Biochemist: The target is a universal stress protein from Hyphomicrobiales, possibly just one domain of it, and the binder is an antibody Fv.

Target sequence: MAGGKRLLCCVNGSAHAVRAVELACRLGPALGLGLTFLVVNHLRSASGFPPIRALQPEEAKEILDTAVRYARTHGIHDVGAEALEAADVAACVLDYARTRDIEHIVVGTGNPPFIGRLLIGSVSEAIVSGAHCPVTVAR

Starting Fv: VH: QVQLKESGPGLVAPSQSLSITCTVSGFSLTDYSVHWVRQPPGKGLEWLGVIFSNGNTAYNSALMSRLSINRDNSKSQVFLKLNSLQTDDTAIYYCARLEFLGDEALNYWGQGTLVTVSA VL: DIQMTQSPASLSASVGETVTITCRASENIKKFVAWYQHKQGKSPQLLVYNAKNLAEGVPSRFSGSGSGTQFSLKINSLQPEDFGSYYCQHDYDAPFTFGGGTKLEIK

Structure prediction before any mutation:
Amino acid sequence: MAGGKRLLCCVNGSAHAVRAVELACRLGPALGLGLTFLVVNHLRSASGFPPIRALQPEEAKEILDTAVRYARTHGIHDVGAEALEAADVAACVLDYARTRDIEHIVVGTGNPPFIGRLLIGSVSEAIVSGAHCPVTVAR
Amino acid sequence: QVQLKESGPGLVAPSQSLSITCTVSGFSLTDYSVHWVRQPPGKGLEWLGVIFSNGNTAYNSALMSRLSINRDNSKSQVFLKLNSLQTDDTAIYYCARLEFLGDEALNYWGQGTLVTVSA
Amino acid sequence: DIQMTQSPASLSASVGETVTITCRASENIKKFVAWYQHKQGKSPQLLVYNAKNLAEGVPSRFSGSGSGTQFSLKINSLQPEDFGSYYCQHDYDAPFTFGGGTKLEIK
Repeated sequence: MAGGKRLLCCVNGSAHAVRAVELACRLGPALGLGLTFLVVNHLRSASGFPPIRALQPEEAKEILDTAVRYARTHGIHDVGAEALEAADVAACVLDYARTRDIEHIVVGTGNPPFIGRLLIGSVSEAIVSGAHCPVTVAR
Repeated sequence: QVQLKESGPGLVAPSQSLSITCTVSGFSLTDYSVHWVRQPPGKGLEWLGVIFSNGNTAYNSALMSRLSINRDNSKSQVFLKLNSLQTDDTAIYYCARLEFLGDEALNYWGQGTLVTVSA
Repeated sequence: DIQMTQSPASLSASVGETVTITCRASENIKKFVAWYQHKQGKSPQLLVYNAKNLAEGVPSRFSGSGSGTQFSLKINSLQPEDFGSYYCQHDYDAPFTFGGGTKLEIK
């Protein structure tokens, strides 16, 4: 159906990701776009130590499986999933979107460290600032 | 409060068509899928079909040639139609909103309506 | 279509006993199984979703387990109100089929 035109939904294990998945499943069909769910497992590194994953590989898979199941149970059959690892999560998302000709990005608000002034997490903010295509932040 | 209620004909003759209306309140049909399930007397639950929030449908493969599901979003109504009725279509018919995302299970059932197919 | 094979079809047990009901999917459905209790004259009620998550208000004596193709519902310390029928359903991909059911009778 929607051959090469896709909406990218960035997911993690937080409650904010639920909103992003829900919104992506409404927006994708409305825009005539297939869906791709993406989890980027953050790699932290310190000098002299191997990188540490933020998520176990099983956790990343489970996040994606849950998102795909949501799409299928909401009538969306053109859905794909990708798990990537990166030290710079926002840069990874932006590079993926550019190289795969993503037409729209949906992100959650992220995990803001404090109540009050911060309405969006630093990763989501970087994606909004650097995207080549429209970005919707799900609240 | 989320509620669903089935309204059906009660008694229908064989070879006729069954129409059941599910009236919903507390949510928009454009936000949630509505499922149809039936239970024939003395038998188990049988999933019939779904109308998704985007308007697409999916059906039980055994019934899909006789079954259709439609909706009127402005009236908050979902319609089940089953053609070419047989006596083994006698069942309690339910509509339900079944939702499983994240840590929540948002699972709401109507009370069911009995439909008897008899001459 | 994904088939759900549920066993046993019927089961008798005494108050205080522990029972286990099983459900097998014809293909890998990950964790995407729900368990329902259905009493005559009432609507089905969700007990467990995503294989092991207890629905709101369900007593802790109920538990679910499994993944892939094999799933179980366990009821510890059976109570008189637990009699009725139990069903598994997958919600992995349409059609969202039910298992054949288990009728639980309390001795």

Where is the site?

Structural biologist: Mainly on two helical stretches, Val18 to Pro29 and Lys61 to His74, plus the loop from Gly75 to His77. Target residues take no prefix, while H: and L: mark the binder's heavy and light chains, each numbered sequentially. Every structure and binding outcome here is computed, not measured.

Biochemist: Take the starting Fv as the template, our best design so far. Is H:p.Phe52Tyr, in CDR-H2, a neutral swap?

Structural biologist: Yes, it is predicted to be neutral. Either ring lies against Thr73, His74 and Gly75, so the added hydroxyl seems to offer little. Nearby, H:Asn56 loses its hydrogen bond to the Gly75 backbone. The template keeps phenylalanine.

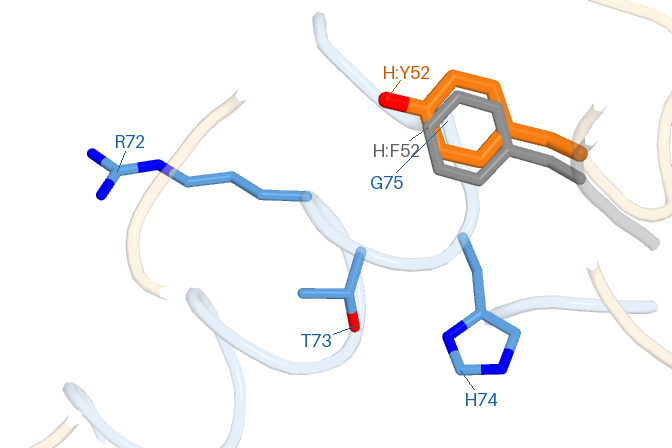
H:p.Phe52Tyr beside Thr73, His74 and Gly75, with the old side chain gray, the new one orange and target residues blue. In every panel, a dashed line is a polar contact in that particular model; the discussion ignores those that don't recur across predictions.

Biochemist: Is H:p.Glu99Pro, in CDR-H3, bad news for binding?

Structural biologist: Yes, very bad news in the prediction. The glutamate hydrogen-bonds to His74, whereas the variant has no reliable docked position. Proline cannot make that bond, and its constrained backbone may also distort the loop.

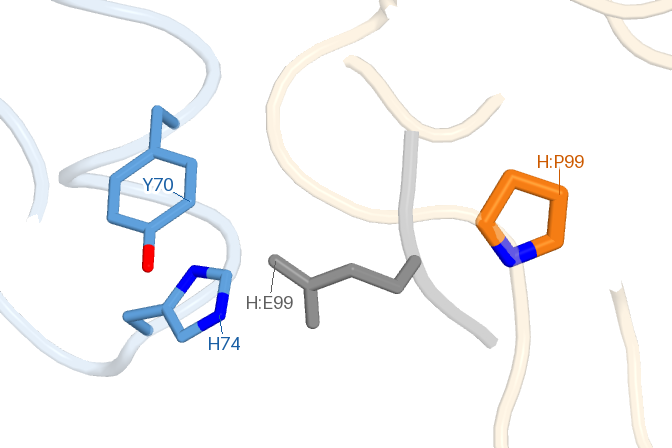
H:p.Glu99Pro overlaid on the template's pose, near Tyr70 and His74.

Biochemist: Rate L:p.Asp93Arg, in CDR-L3, as positive, negative or null for affinity.

Structural biologist: Null, most likely, going by the model. Aspartate rests against Arg72 without a salt bridge, and arginine only grazes it, while L:Asp91 gains packing on Arg69. Tolerance of a charge reversal suggests that position 93 is peripheral. Aspartate stays.

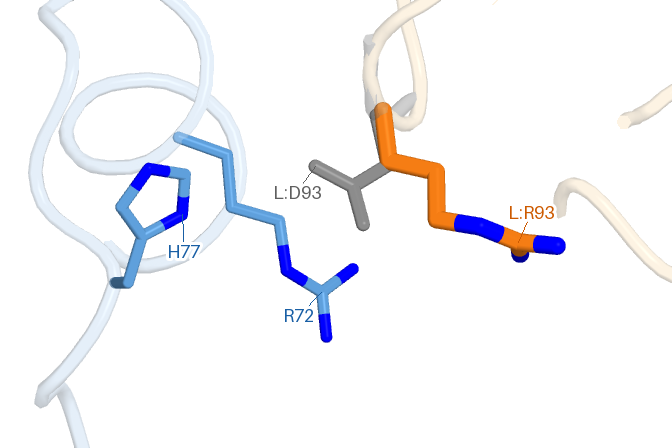
L:p.Asp93Arg with Arg72 and His77.

Biochemist: Gain, loss or no change from L:p.Phe32Ser, in CDR-L1?

Structural biologist: Essentially no predicted change. The ring spans Asp65, Thr66 and Arg69, whereas serine keeps only Arg69 but hydrogen-bonds to it. The L:Lys31 salt bridge to Glu62 goes, and CDR-H3 trades its Val18 contact and a backbone bond to Arg69 for packing on Arg69 and Thr73. These changes may cancel out, and the template stands.

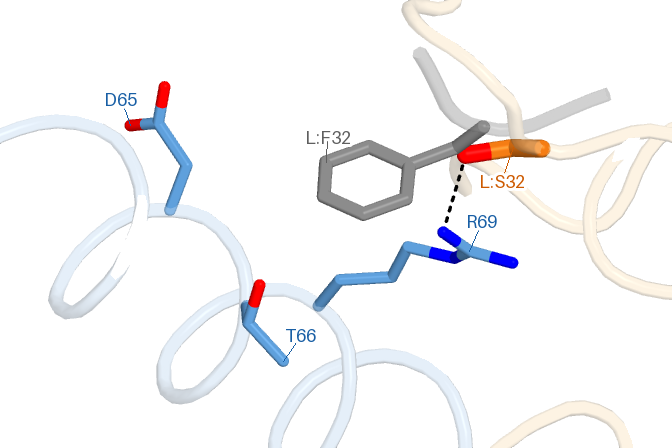
L:p.Phe32Ser with Asp65, Thr66 and Arg69.

Biochemist: With L:p.Phe96Leu in CDR-L3, does the binder hold on any differently?

Structural biologist: Yes, its predicted hold weakens. Phenylalanine presses against Thr73, and with leucine the model cannot place the binder confidently. Both are hydrophobic, so the ring's reach or flat shape probably matters.

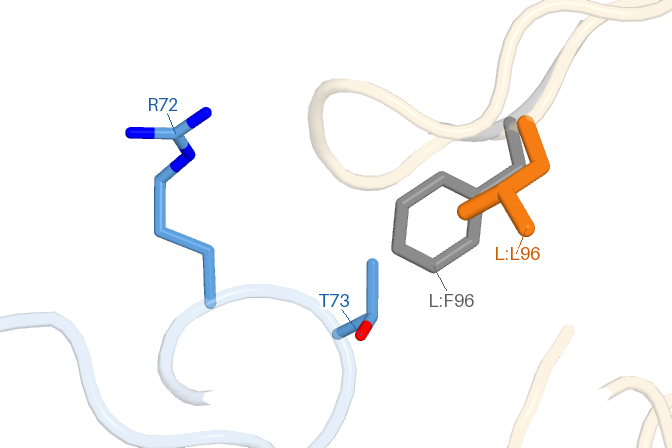
L:p.Phe96Leu with Arg72 and Thr73.

Biochemist: Is H:p.Phe52Gln neutral?

Structural biologist: No, it is predicted to be strongly detrimental. The ring covering Thr73 to Gly75 is gone, and no dependable pose emerges. Since tyrosine is tolerated, this patch seems to prefer a broad aromatic face to a flexible polar amide.

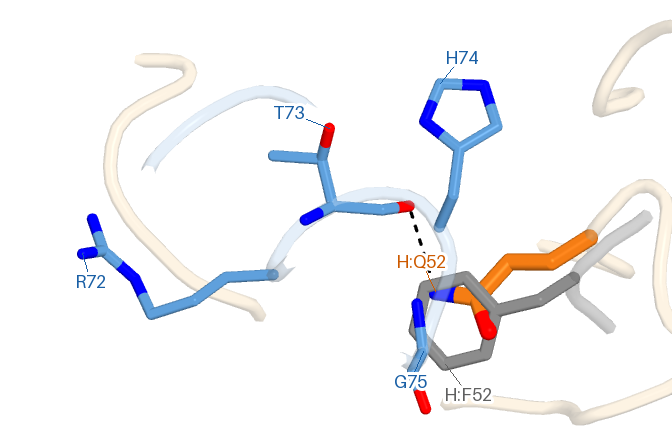
H:p.Phe52Gln with Arg72, Thr73, His74 and Gly75.

Biochemist: Is H:p.Asn56Leu, in CDR-H2, bad news?

Structural biologist: Neither good nor bad, as modelled. Asparagine hydrogen-bonds to the Gly75 backbone, while leucine merely brushes that residue. The bond looks dispensable, perhaps because water can replace it. The template keeps asparagine.

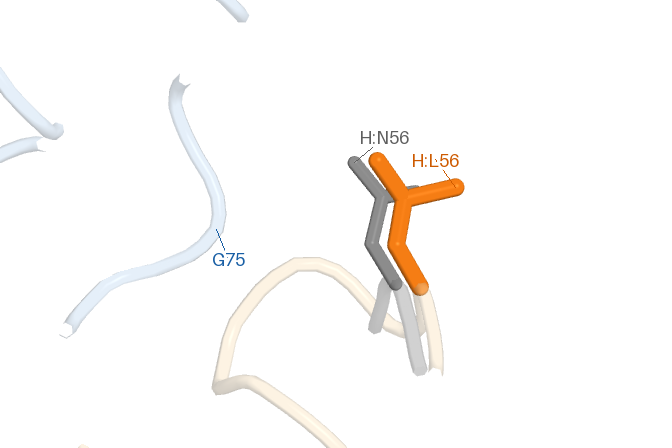
H:p.Asn56Leu beside Gly75.

Biochemist: How would you rate H:p.Leu101Phe, in CDR-H3?

Structural biologist: Positive for predicted affinity. Leucine contacts Val18 and Tyr70, and phenylalanine keeps both while reaching Thr66. A longer hydrophobic side chain plausibly fills the space between the helices better. The gain comes even though H:Glu99 loses its bond to His74, so that bond alone is unlikely to explain the proline result. This variant becomes the template.

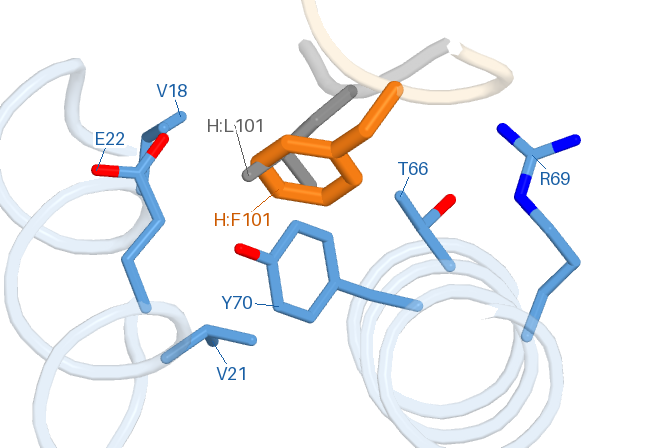
H:p.Leu101Phe among Val18, Val21, Glu22, Thr66 and Tyr70.

Biochemist: Gain, loss or no change from combining H:p.Glu99Asp, H:p.Phe100Asn, L:p.Lys31Asp and L:p.Phe32Trp?

Structural biologist: A large predicted loss, with no convincing pose. In the template, H:Glu99 skims Tyr70 and His74, and H:Phe100 lies against Arg69 and Thr73, its backbone bonded to Arg69. L:Lys31 pairs with Glu62, and L:Phe32 covers Asp65, Thr66 and Arg69. Aspartate at L:31 could repel Glu62, and tryptophan could crowd the helix, but no single swap can be blamed.

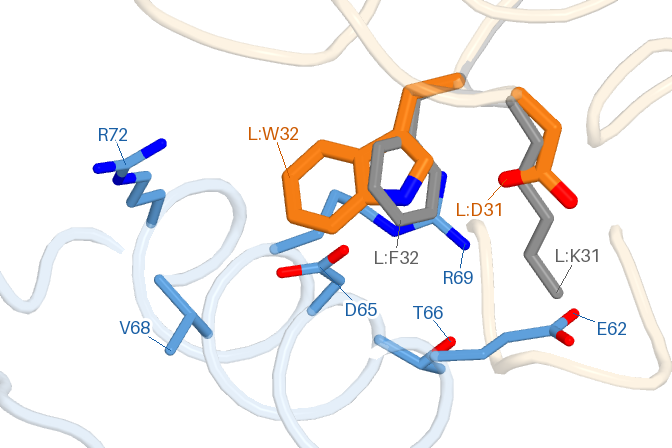
L:p.Phe32Trp and L:p.Lys31Asp overlaid on the template's pose, near Glu62, Asp65, Thr66 and Arg69.

Biochemist: Does H:p.Asn54Leu, in CDR-H2, change the binder's hold?

Structural biologist: Yes, it is predicted to hold on far better. Asparagine hydrogen-bonds to the Gly75 backbone, whereas leucine settles against Pro29 and Ile76. Burying those nonpolar side chains is probably worth more than the lost bond. H:Glu99 also regains its bond to His74. This is the new template.

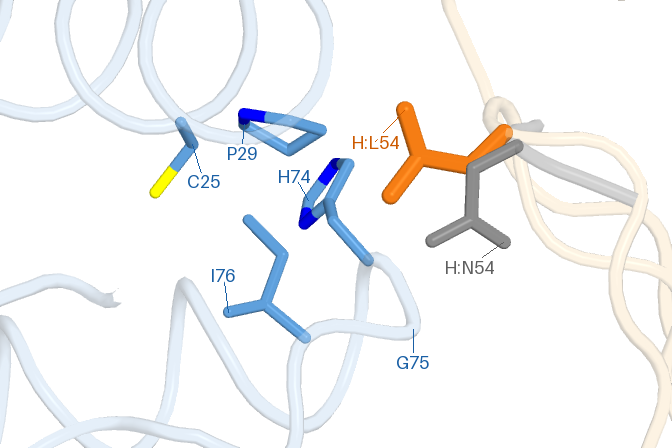
H:p.Asn54Leu with Pro29, Gly75 and Ile76.

Biochemist: Is H:p.Phe101Met a neutral change?

Structural biologist: Yes, about neutral in the prediction. In this template the ring touches Val18, Val21, Glu22, Thr66 and Tyr70, and methionine retains Val18, Val21 and Tyr70. Reaching those hydrophobic residues seems to count for more than aromaticity or the Thr66 contact. Phenylalanine stays.

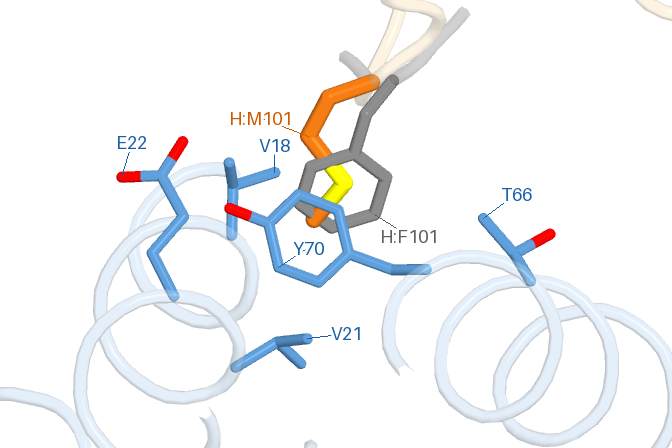
H:p.Phe101Met among Val18, Val21, Glu22, Thr66 and Tyr70.

Biochemist: Is it bad news to combine H:p.Ser53His, L:p.Phe32Leu, L:p.Asn50Tyr and L:p.Tyr92Trp?

Structural biologist: Yes, predicted binding is far worse, and the binder's placement becomes uncertain. Beforehand, H:Ser53 grazes His74, L:Phe32 covers its helical patch, L:Asn50 in CDR-L2 hydrogen-bonds to Arg69, and L:Tyr92 lightly touches Arg69 and Arg72. Three side chains grow and three of the swaps border Arg69, so crowding is plausible, but their effects cannot be separated.

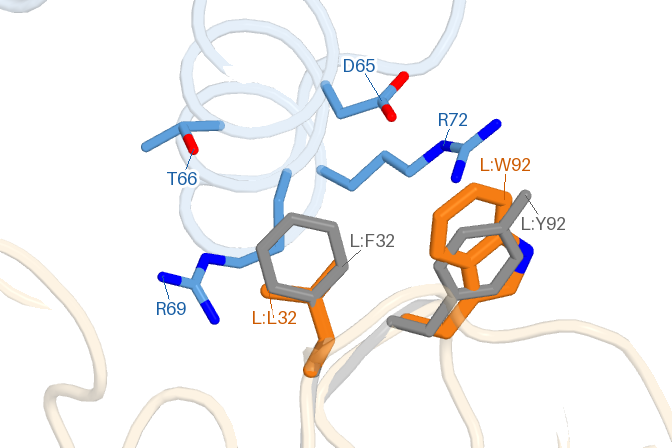
L:p.Phe32Leu and L:p.Tyr92Trp overlaid on the template's pose, near Asp65, Thr66, Arg69 and Arg72.

Biochemist: Rate H:p.Phe100Ile, L:p.Asp91Tyr, L:p.Tyr92His and L:p.Phe96Ile together.

Structural biologist: Strongly negative, by prediction, with no trustworthy pose. The template engages Arg69 through the H:Phe100 backbone and an L:Asp91 salt bridge, with L:Tyr92 at the fringe and L:Phe96 on Thr73. Tyrosine cannot supply aspartate's charge, and losing the L:96 ring is already unfavorable with leucine. Either could contribute, though neither swap is isolated here.

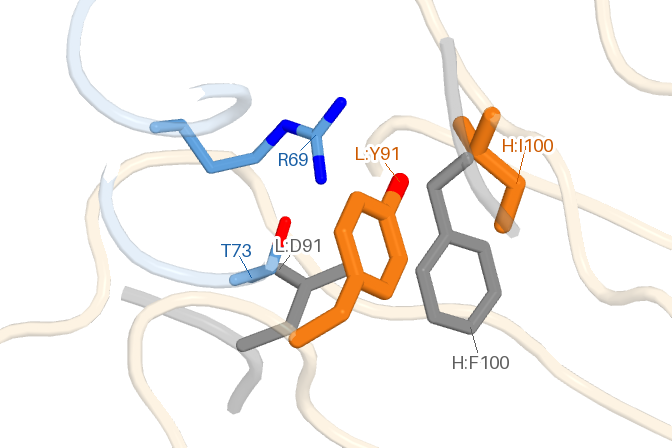
L:p.Asp91Tyr and H:p.Phe100Ile with Arg69 and Thr73.

Biochemist: Gain, loss or no change from L:p.Phe32Val?

Structural biologist: A large computed loss. The ring over Asp65, Thr66 and Arg69 is removed, and the binder no longer docks convincingly. Size alone cannot explain it, since the smaller serine is tolerated in an earlier template. Valine perhaps offers neither the ring's coverage nor serine's hydrogen bond to Arg69.

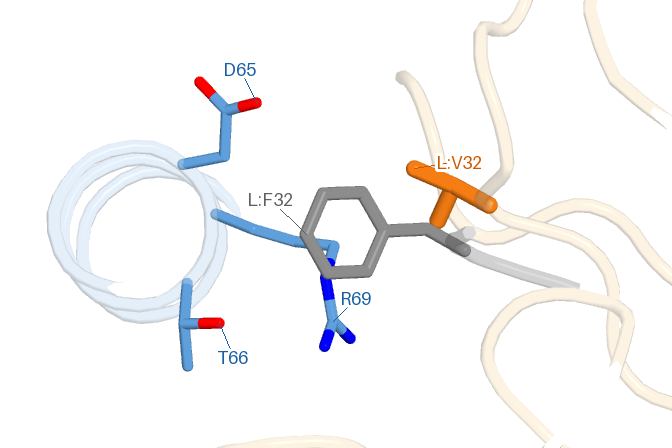
L:p.Phe32Val with Asp65, Thr66 and Arg69.

Biochemist: With H:p.Asp31Glu, H:p.Leu54Ile, H:p.Leu106Arg and H:p.Asn107Asp, does the binder hold on any differently?

Structural biologist: Yes, far better in the model. In CDR-H1, position 31 gives up a salt bridge to Arg26 and just brushes His74. Isoleucine at H:54 keeps Pro29 and Ile76 and adds Gly75. H:Ser53 now packs against and hydrogen-bonds to His74, and H:Glu99 gains Tyr70. Positions H:106 and H:107, in CDR-H3, make no consistent target contact before or after, so any effect is presumably indirect. A snugger fit around His74 may explain the gain, but the credit belongs to the set, and all four enter the template.

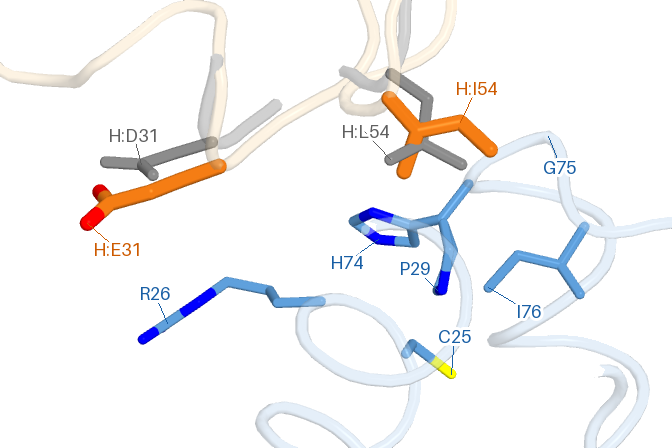
H:p.Leu54Ile and H:p.Asp31Glu with Arg26, Pro29, His74, Gly75 and Ile76.

Biochemist: Is the combination of H:p.Ser33Asn, H:p.Ile54Asn, H:p.Phe100His and L:p.Phe96Leu neutral?

Structural biologist: No, it is predicted to be highly detrimental. H:33 keeps its bond to the Thr73 backbone and adds His74 packing, while H:100 keeps its backbone bond to Arg69, and L:Asp91 gains one. But H:54 leaves Pro29 and Ile76, L:96 leaves Thr73, H:Ser53 loses His74, and H:Asn56 loses its Gly75 bond. The lost hydrophobic packing is a likely cause, consistent with the single swaps at H:54 and L:96.

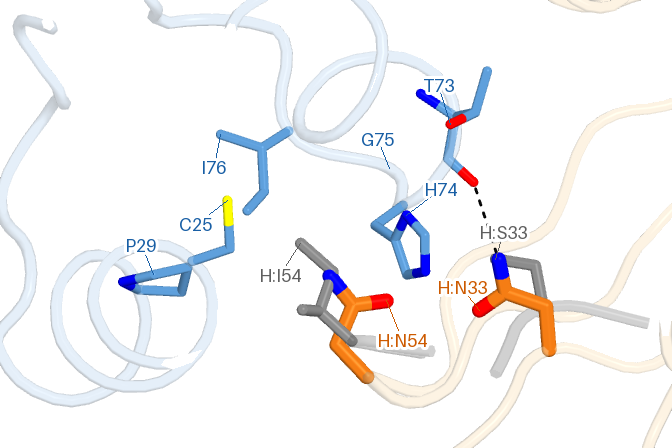
H:p.Ile54Asn and H:p.Ser33Asn with Pro29, Thr73, His74, Gly75 and Ile76.

Biochemist: Is H:p.Ser53Arg, in CDR-H2, bad news?

Structural biologist: Yes, the predicted loss is large. Serine packs against His74 and hydrogen-bonds to it. Arginine still touches His74 and bonds to Tyr70 instead, but it also presses against Arg26, and H:Glu99 loses its Tyr70 packing. Repulsion between the arginines, along with the extra bulk, probably outweighs the new contacts.

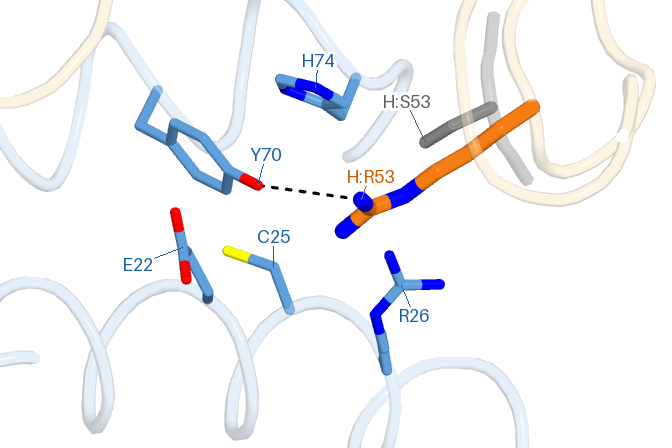
H:p.Ser53Arg with Arg26, Tyr70 and His74.

Biochemist: Which design comes out best overall?

Structural biologist: The template carrying H:p.Asp31Glu, H:p.Asn54Ile, H:p.Leu101Phe, H:p.Leu106Arg and H:p.Asn107Asp, with the light chain unchanged. It is predicted to bind far better than the start, and its interface is confidently modelled.

Final Fv: VH: QVQLKESGPGLVAPSQSLSITCTVSGFSLTEYSVHWVRQPPGKGLEWLGVIFSIGNTAYNSALMSRLSINRDNSKSQVFLKLNSLQTDDTAIYYCARLEFFGDEARDYWGQGTLVTVSA VL: DIQMTQSPASLSASVGETVTITCRASENIKKFVAWYQHKQGKSPQLLVYNAKNLAEGVPSRFSGSGSGTQFSLKINSLQPEDFGSYYCQHDYDAPFTFGGGTKLEIK

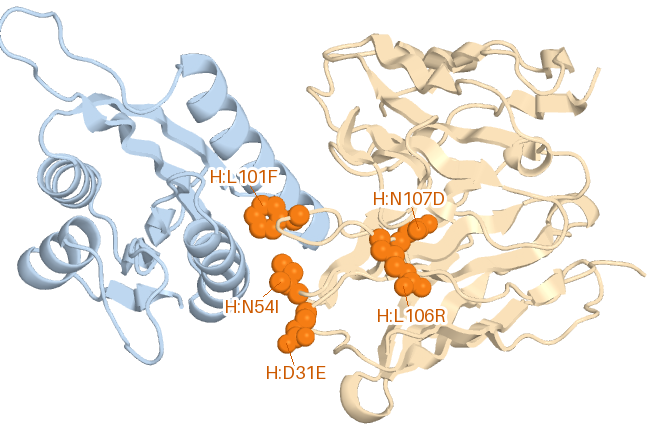
The whole final complex, with the target pale blue, the binder pale orange and side chains that differ from the start as orange spheres.

Biochemist: So what does this target want from a binder?

Structural biologist: The predictions favor hydrophobic side chains at two patches: leucine or isoleucine at H:54 against Pro29 and Ile76, and phenylalanine or methionine at H:101 against Val18, Val21 and Tyr70. They also favor aromatic rings at H:52 and L:96 around Thr73, with a small serine at H:53 and glutamate at H:99 beside His74. L:32 takes phenylalanine or serine, while H:56 and L:93 tolerate the swaps tried.

The best model also holds Arg69 with L:Asp91, L:Asn50 and the H:Phe100 backbone, bonds H:Ser33 to the Thr73 backbone, and pairs L:Lys30 with Asp65 and L:Lys31 with Glu62, though none of these positions is varied alone. The predictions argue against proline at H:99, glutamine at H:52, valine at L:32, leucine at L:96, a bulky positive side chain at H:53 near Arg26, and changing several of Arg69's partners at once.